The target was a bacterial protein of the DUF892 family, or possibly one domain of it. The site was a largely helical surface, with hydrophobic side chains bordered by polar residues and short loops.

Target sequence: MELQDHLHATLKGMMEAINTGATESLVAQIKKIDEIGEALGTEAPPMLRHYLEKRSYAKALDFLEGRDETAAPNC

Starting binder, a 116-residue nanobody (VHH): QLQLVESGGGLVQAGGSMRLSCAASGSTSGHLMGWHRQAPGKQRELVAAIFYDVTRYDDSVKGRFTISRDNTKNTVYLQMNSLKVEDTAVYYCARDARVSSGDDYWGQGTQVTVSS

This is the structural model for those sequences.
Amino acid sequence: MELQDHLHATLKGMMEAINTGATESLVAQIKKIDEIGEALGTEAPPMLRHYLEKRSYAKALDFLEGRDETAAPNC
Amino acid sequence: QLQLVESGGGLVQAGGSMRLSCAASGSTSGHLMGWHRQAPGKQRELVAAIFYDVTRYDDSVKGRFTISRDNTKNTVYLQMNSLKVEDTAVYYCARDARVSSGDDYWGQGTQVTVSS
Repeated sequence: MELQDHLHATLKGMMEAINTGATESLVAQIKKIDEIGEALGTEAPPMLRHYLEKRSYAKALDFLEGRDETAAPNC
Repeated sequence: QLQLVESGGGLVQAGGSMRLSCAASGSTSGHLMGWHRQAPGKQRELVAAIFYDVTRYDDSVKGRFTISRDNTKNTVYLQMNSLKVEDTAVYYCARDARVSSGDDYWGQGTQVTVSS
């Protein structure tokens, strides 16, 4: 599974945990997000790297799902 | 030992606004911070939570309350607008409630009373 797909799944899991109050593993989820971000490094899209470095996790998820501030995803 | 201190509570007329503050003696960055409330004879309930740029609100306060955080001051805020008598409660700040199956940190609470 691609690192970016793992990142996406982990971010979704964290958002759902916060939304439902099932937050017992939140620290572990953040550590996983950080590890994947480090592994992606400079191969991540620049805006995604920026969001992870700023710990803007809601924005990172929006980016991965094509809801970021750019008007249109390619193809 | 982490201490959380709430302030800003008091008496306000219905329809009014009030801002609560929660000053932490340690870092709030990287932690799930939340405001909870307990009305007399009721269970303590979550009002709002913030984790990095992610926020969550109880349905009863959506659109009226806003949680925010100033990481440079280790302080969490709850802006309460359009207050209703039903919002009357003791408001508690918490760090990492229900995180890591573990130790919750709670403030002593601040009373908010909304009069009609």

All structures and binding outcomes here were computational estimates, and none was measured. Residues were numbered sequentially along each chain, without an antibody numbering scheme, and every mutation was in the binder.

The first design carried Asp53Arg in CDR2. Asp53 had rested against target Ser56, Tyr57 and Ala58 and hydrogen-bonded to the backbone of Tyr57, Ala58 and Lys59. The variant was predicted to lose much of the starting design's affinity. Arg53 could not be placed reliably. Aspartate suits the exposed backbone NH groups at the start of a helix, and the long, positive arginine probably could not replace it as an acceptor.

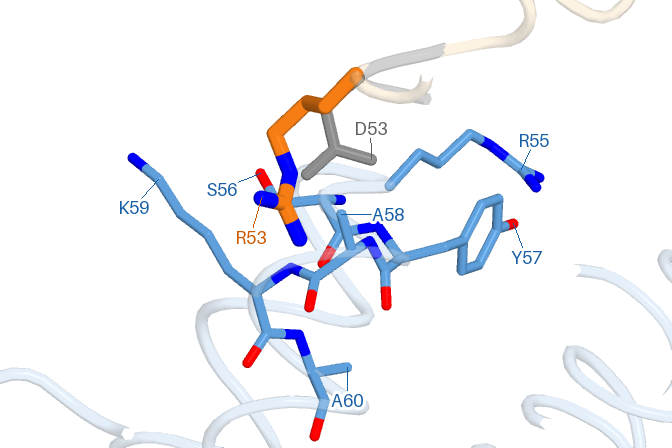
Asp53Arg overlaid on the earlier pose near target Ser56 to Lys59, with the old side chain gray, the new one orange and target residues blue. Here and below, any dashes link polar atoms that lie close in one sampled model; the discussion ignores those that don't recur across predictions.

Phe51Trp changed a CDR2 ring that sat among target Met14, Ile18, Leu26 and Ile30. With this mutation, engagement was expected to be impaired relative to the start. The model gave no dependable position for the tryptophan, whose larger ring may have fitted this hydrophobic patch less well.

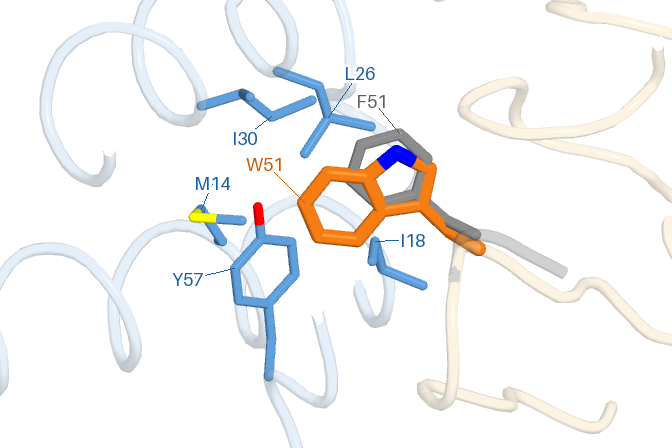
Phe51Trp with target Met14, Ile18, Leu26 and Ile30.

Asp53Tyr was paired with Arg98Phe. Asp53 had held the target backbone at Tyr57 to Lys59, while Arg98 in CDR3 had a salt bridge to target Glu24 and hydrogen bonds to Gly21, Thr23 and Glu24. All told, the variant was computed to bind far more weakly than the start. Neither new ring had a well-defined placement. Lost polar interactions were a likely cause, though the two mutations could not be judged separately.

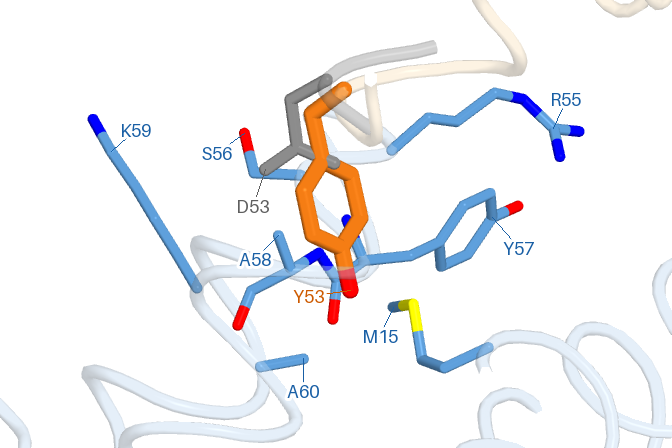
Asp53Tyr overlaid on the earlier pose, with target Met15 and Arg55 to Ala60.

Val54Met and Val99Thr came next. Val54 in CDR2 had contacted target Met15, Ile18 and Ala58, and Val99 in CDR3 had only grazed target Thr23, Leu26 and Val27. Placed in the starting design, the pair shifted predicted binding favorably, and this became the best design so far. Met54 kept the valine's contacts and added target Met14 and Tyr57, while Thr99 brushed target Gly21 and Thr23. Binder Leu32 moved from target Thr23 to Ile18 and Gly21, binder Arg56 reached target Met15, and binder Arg98 lost its backbone hydrogen bond to target Thr23. The longer, flexible methionine may have covered the hydrophobic surface more fully, but neither mutation was tested alone.

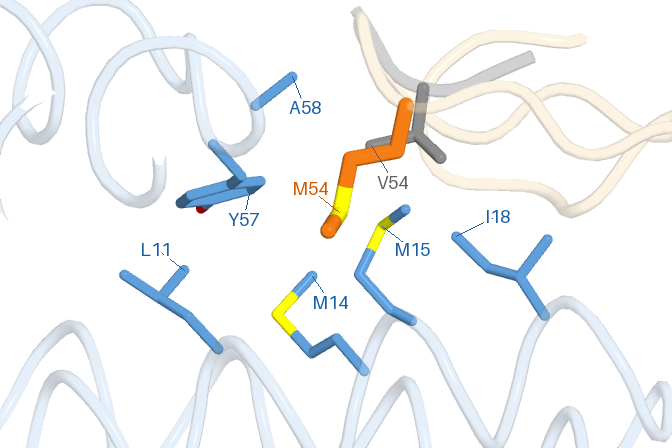
Val54Met with target Met14, Met15, Ile18, Tyr57 and Ala58.

On that background, Asp103Pro replaced a CDR3 residue with no persistent target contact. The variant was predicted to gain affinity, and the mutation was carried forward. Pro103 made no lasting contact either. However, binder Arg56 gained hydrogen bonds to the backbone of target Ile18 and Asn19, and binder Asp96 gained one to target Thr23. Binder Leu32 and Arg56 gave up their contacts with target Gly21 and Met15, respectively. Proline restricts the backbone, so it may have helped indirectly by shaping CDR3.

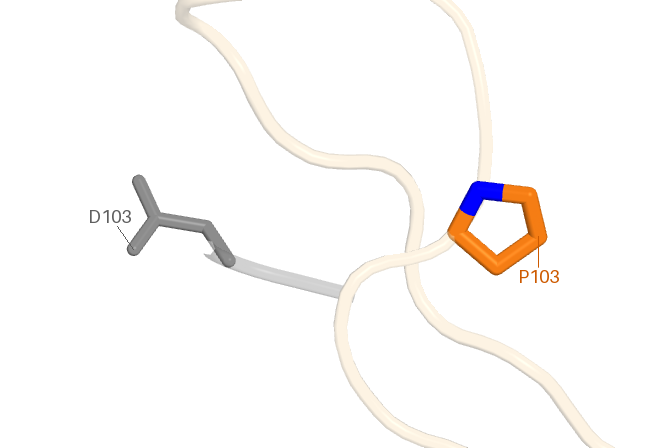
Asp103Pro with the old binder overlaid on the new pose and no target residue near enough to draw.

Tyr52Phe was combined with the reversion Met54Val. Tyr52 in CDR2 had lain against target Ile30, Arg55 and Tyr57, and Met54 against target Met14, Met15, Ile18, Tyr57 and Ala58. Engagement was expected to be roughly preserved, and the best design so far was left unchanged. Phe52 lost target Ile30 and Val54 lost target Met14, with their other contacts intact. Unless the two effects cancelled, neither the tyrosine hydroxyl nor the methionine's extra reach seemed essential.

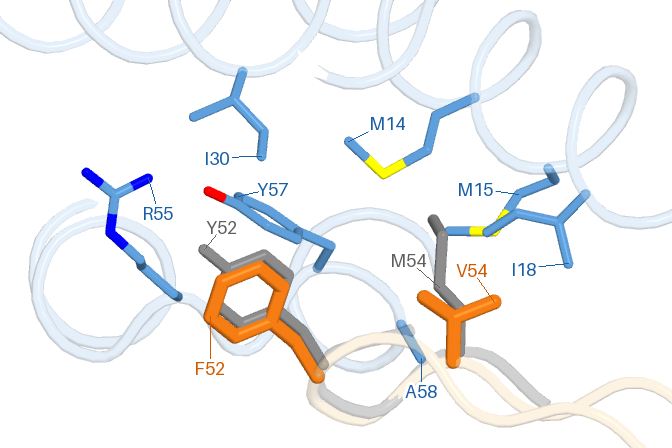
Tyr52Phe and Met54Val with target Met14, Met15, Ile18, Ile30, Arg55 and Tyr57.

Another design joined Phe51Trp to Arg56Trp. Phe51 had occupied the hydrophobic patch, and Arg56 had lain along target Ile18 and Asn19, hydrogen-bonding to their backbone. Overall, the variant was modelled as binding far more weakly than the best design so far. Trp51 kept the phenylalanine's partners and added target Tyr57, while Trp56 retained the packing without the hydrogen bonds. Binder Tyr52 and Arg98 lost target Ile30 and Val27, respectively, and the bond from binder Asp96 to target Thr23 disappeared. The bulky rings probably disturbed their neighbors as well as costing polar interactions.

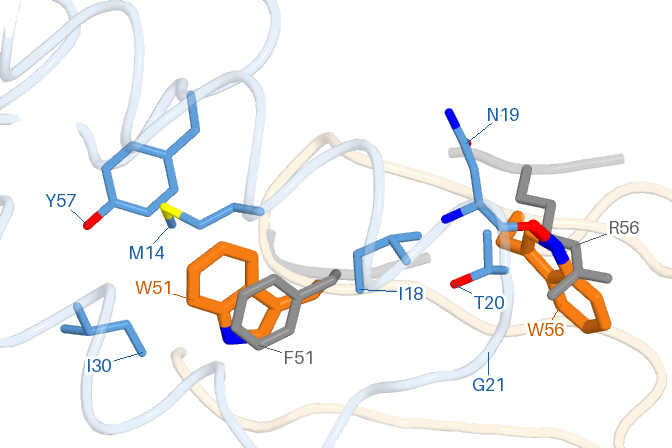
Phe51Trp and Arg56Trp with target Met14, Ile18, Asn19, Ile30 and Tyr57.

Tyr52Glu and Asp53Ser altered adjacent residues, the first touching target Ile30, Arg55 and Tyr57 and the second bonded to the target backbone at Tyr57 to Lys59. In the best design so far, they shifted computed binding sharply for the worse. The placement of both was uncertain. Serine is shorter than aspartate and uncharged, so it probably held the helix end poorly, and glutamate offered no ring for packing.

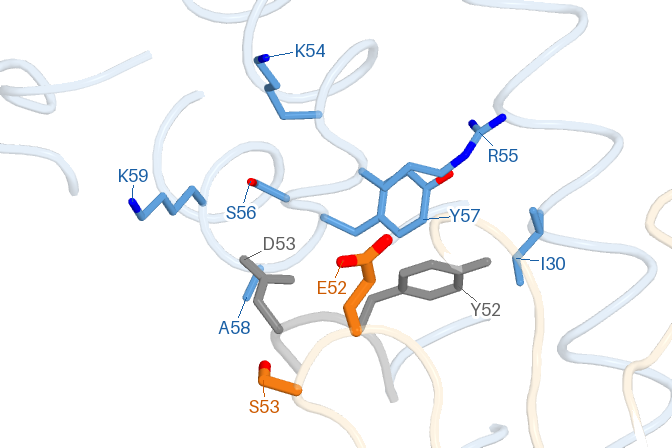
Tyr52Glu and Asp53Ser with target Ile30 and Lys54 to Lys59.

Asp53Tyr and Arg98Phe were then applied to the updated background, where Asp53 still bonded to the target backbone and Arg98 now leaned on target Val27. The variant was predicted to lose a great deal of affinity. Again, neither ring could be located with confidence. The aspartate's hydrogen bonds were common to both backgrounds, making their loss a plausible cause without excluding a role for Arg98Phe.

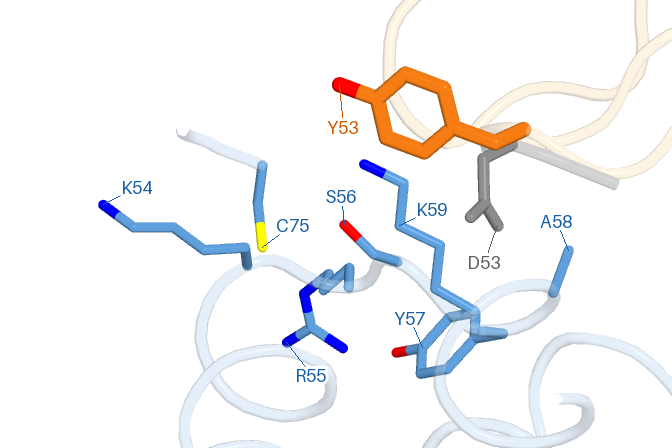
Asp53Tyr with target Lys54 to Lys59 and Cys75.

Phe51Leu and Asp53Ala changed both the ring among target Met14, Ile18, Leu26 and Ile30 and the carboxylate at the target's helix end. With both in the binder, engagement was expected to be severely impaired. No trustworthy contacts emerged for either residue. Alanine has no side-chain hydrogen-bond acceptor, and leucine may have filled the patch less completely than phenylalanine.

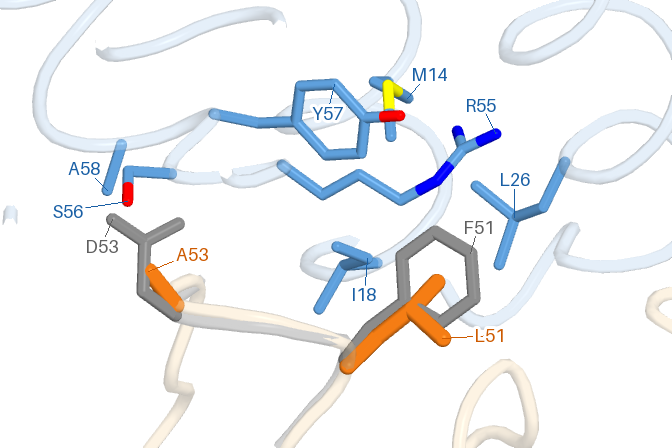
Phe51Leu and Asp53Ala overlaid on the earlier pose, with target Met14, Ile18, Leu26 and Arg55 to Ala58.

Phe51Met and Tyr52Leu replaced neighboring aromatics that together had covered target Met14, Ile18, Leu26, Ile30, Arg55 and Tyr57. Taken together, they gave far weaker predicted binding than the best design so far. The model did not settle on positions for the new side chains. Since both were hydrophobic and binder Asp53 remained, the flat, rigid shape of at least one ring probably mattered.

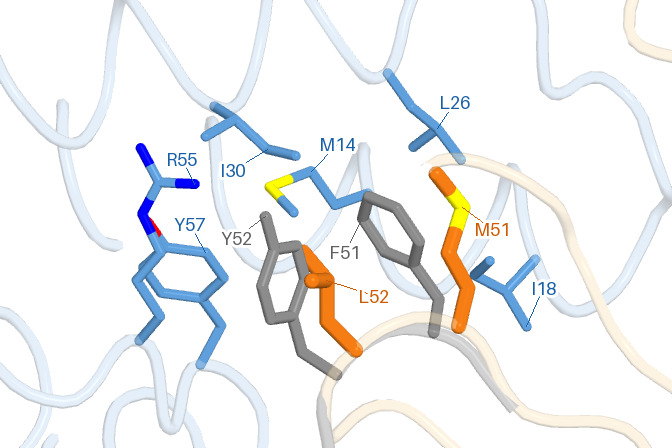
Phe51Met and Tyr52Leu with target Met14, Ile18, Leu26, Ile30, Arg55 and Tyr57.

Ser101Ile changed a CDR3 serine that had made no consistent contact with the target. The mutation shifted modelled binding unfavorably. Ile101 only skimmed target Gly21 and Glu24, which did not clearly explain the loss. A branched hydrophobic side chain may have been ill suited to this polar edge.

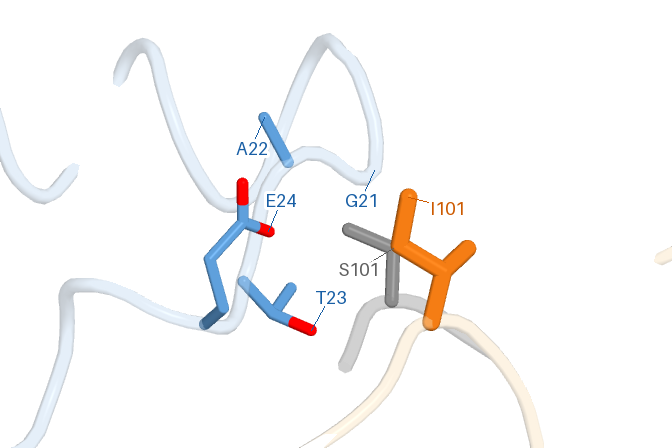
Ser101Ile with target Gly21 to Glu24.

His31Tyr in CDR1 was tried with Ser100Gly in CDR3. His31 had no regular target partner, and Ser100 had lightly touched target Glu24. The variant was predicted to gain affinity and became the best design so far, with both mutations carried forward. Tyr31 still lacked a stable contact, and Gly100 grazed target Gly21, Thr23 and Glu24. These contacts did not account for the gain. Glycine may have eased the loop's conformation, but either mutation could have been responsible.

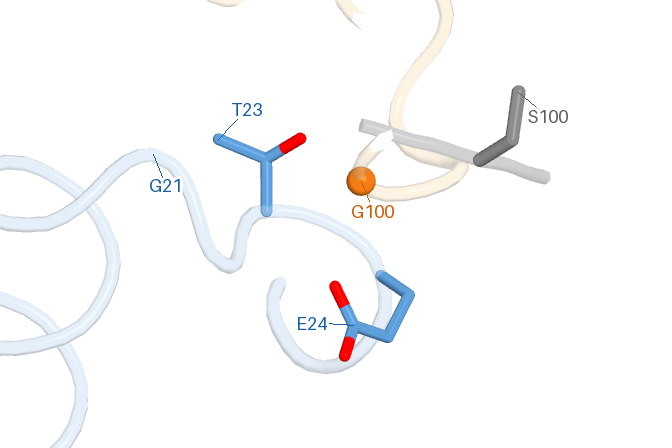
Ser100Gly with target Gly21, Thr23 and Glu24.

Leu32Tyr was then paired with Tyr52Glu. Leu32 in CDR1 had contacted target Ile18, and Tyr52 had contacted target Ile30, Arg55 and Tyr57. With these mutations, engagement was expected to be impaired. Tyr32 rested on target Ile18 and Thr23 and hydrogen-bonded to the Ile18 backbone, while binder Arg56 lost its own bond to that backbone. Glu52 kept target Arg55 and Tyr57 but lost Ile30, and binder Arg98 gained target Thr23 and Leu26. The new hydrogen bond may merely have replaced an existing one, leaving too little to offset the missing ring at binder position 52.

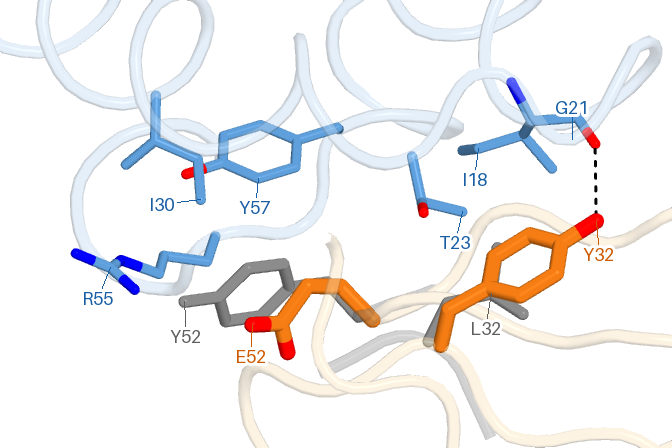
Leu32Tyr and Tyr52Glu with target Ile18, Thr23, Ile30, Arg55 and Tyr57.

Thr99Pro replaced a CDR3 threonine in marginal contact with target Thr23 and Glu24. On balance, the variant was computed to bind far more weakly than the best design so far. Pro99 settled against target Leu26 and Val27, but binder Leu32 lost target Ile18, binder Phe51 lost target Met14, and binder Arg56 lost its bond to the target Ile18 backbone. Proline here probably reshaped the loop, gaining local packing at the expense of the central interface.

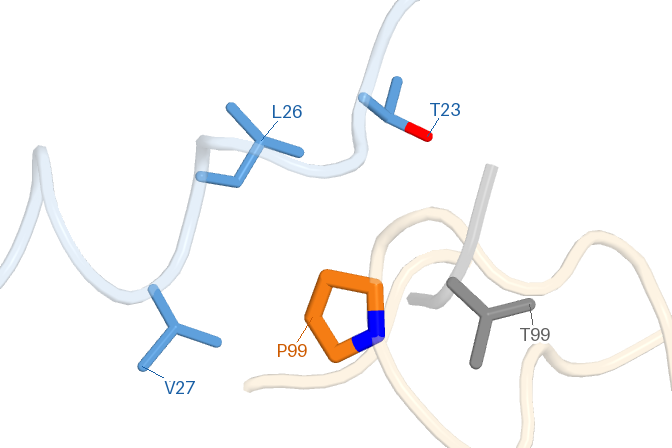
Thr99Pro with the old binder overlaid on the new pose, near target Thr23, Leu26 and Val27.

Arg56Ser and Arg98Glu changed two arginines, the first bonded to the backbone of target Ile18 and Asn19 and the second resting on target Val27. Placed in the best design so far, they caused a large unfavorable shift in predicted binding. Ser56 still touched both of its target neighbors and hydrogen-bonded to Asn19, but the backbone bonds were gone. Glu98 scarcely reached target Val27, and binder Asp96 lost its packing against target Thr23. Shorter reach and reduced positive charge near target Glu24 were both possible causes.

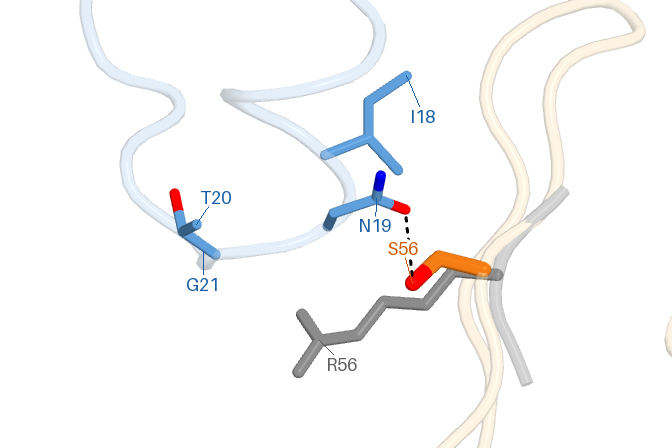
Arg56Ser with target Ile18 to Gly21.

Asp96Gln altered a CDR3 residue that had both packed against and hydrogen-bonded to target Thr23. The variant was predicted to lose much of its affinity. Gln96 kept a hydrogen bond to that threonine but lost the packing. The bond alone therefore seemed insufficient, and aspartate's compactness or charge probably mattered.

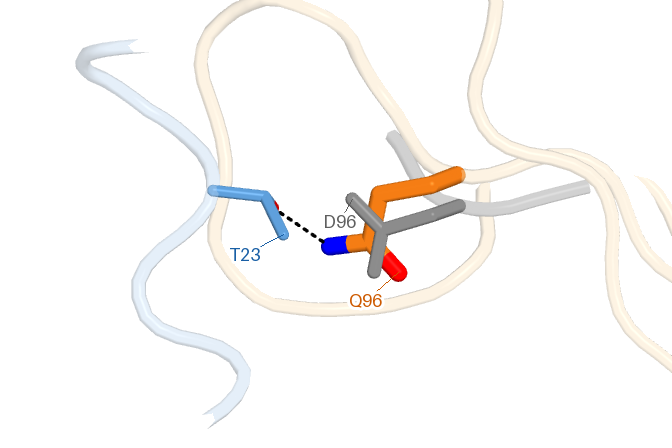
Asp96Gln with target Thr23.

Tyr52Phe was combined with Arg98Thr. Tyr52 had met target Ile30, Arg55 and Tyr57, and Arg98 had met target Val27. With the pair in place, engagement was expected to be weaker than in the best design so far. Phe52 kept the tyrosine's contacts, whereas Thr98 only brushed target Thr23, Glu24, Leu26 and Val27. Binder Leu32 moved from target Ile18 to Thr23, and binder Asp96 lost both its bond and its packing with that threonine. Because Tyr52Phe had been tolerated in another pair, Arg98Thr was the likelier cause, though it was not isolated.

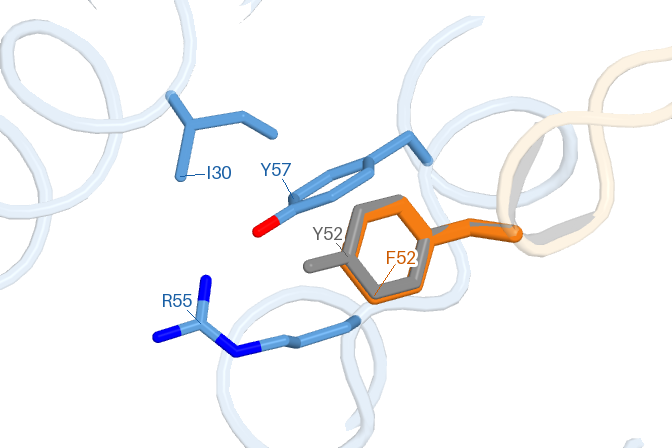
Tyr52Phe with target Ile30, Arg55 and Tyr57.

The best design overall carried His31Tyr, Val54Met, Val99Thr, Ser100Gly and Asp103Pro. It was predicted to bind far better than the start, and its interface was modelled with confidence.

Its sequence: QLQLVESGGGLVQAGGSMRLSCAASGSTSGYLMGWHRQAPGKQRELVAAIFYDMTRYDDSVKGRFTISRDNTKNTVYLQMNSLKVEDTAVYYCARDARTGSGPDYWGQGTQVTVSS

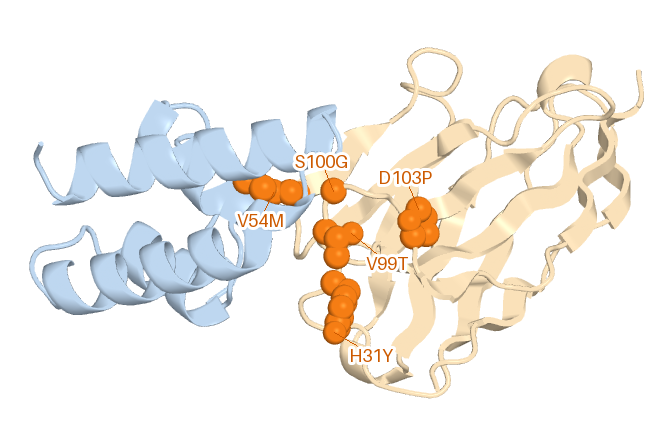
The whole final complex, with the target pale blue, the binder pale orange and side chains that differ from the start as orange spheres.

The predictions favored an interface carried mainly by CDR2. Binder Phe51 supplied a moderately sized ring for target Met14, Ile18, Leu26 and Ile30, and binder Asp53 supplied a short carboxylate for the target backbone at Tyr57 to Lys59. Binder position 52 favored an aromatic beside target Arg55 and Tyr57, with phenylalanine apparently able to stand in for tyrosine. Binder position 54 suited a hydrophobic methionine or valine against target Met15, Ile18 and Ala58, and Arg56 provided a long hydrogen-bond donor for the backbone of target Ile18 and Asn19. Around this core, the favored binder kept Leu32 on target Ile18, Asp96 on target Thr23 and Arg98 on target Val27, with Pro103 probably helping through loop shape.

The predictions argued against tryptophan at binder position 51, glutamine at 96, proline at 99 and isoleucine at 101. Every design that replaced binder Phe51, Asp53, Arg56 or Arg98 also fared worse, although the arginines were changed only in pairs of mutations. New contacts at the edge were not favored when they came at the cost of the central packing and backbone hydrogen bonds.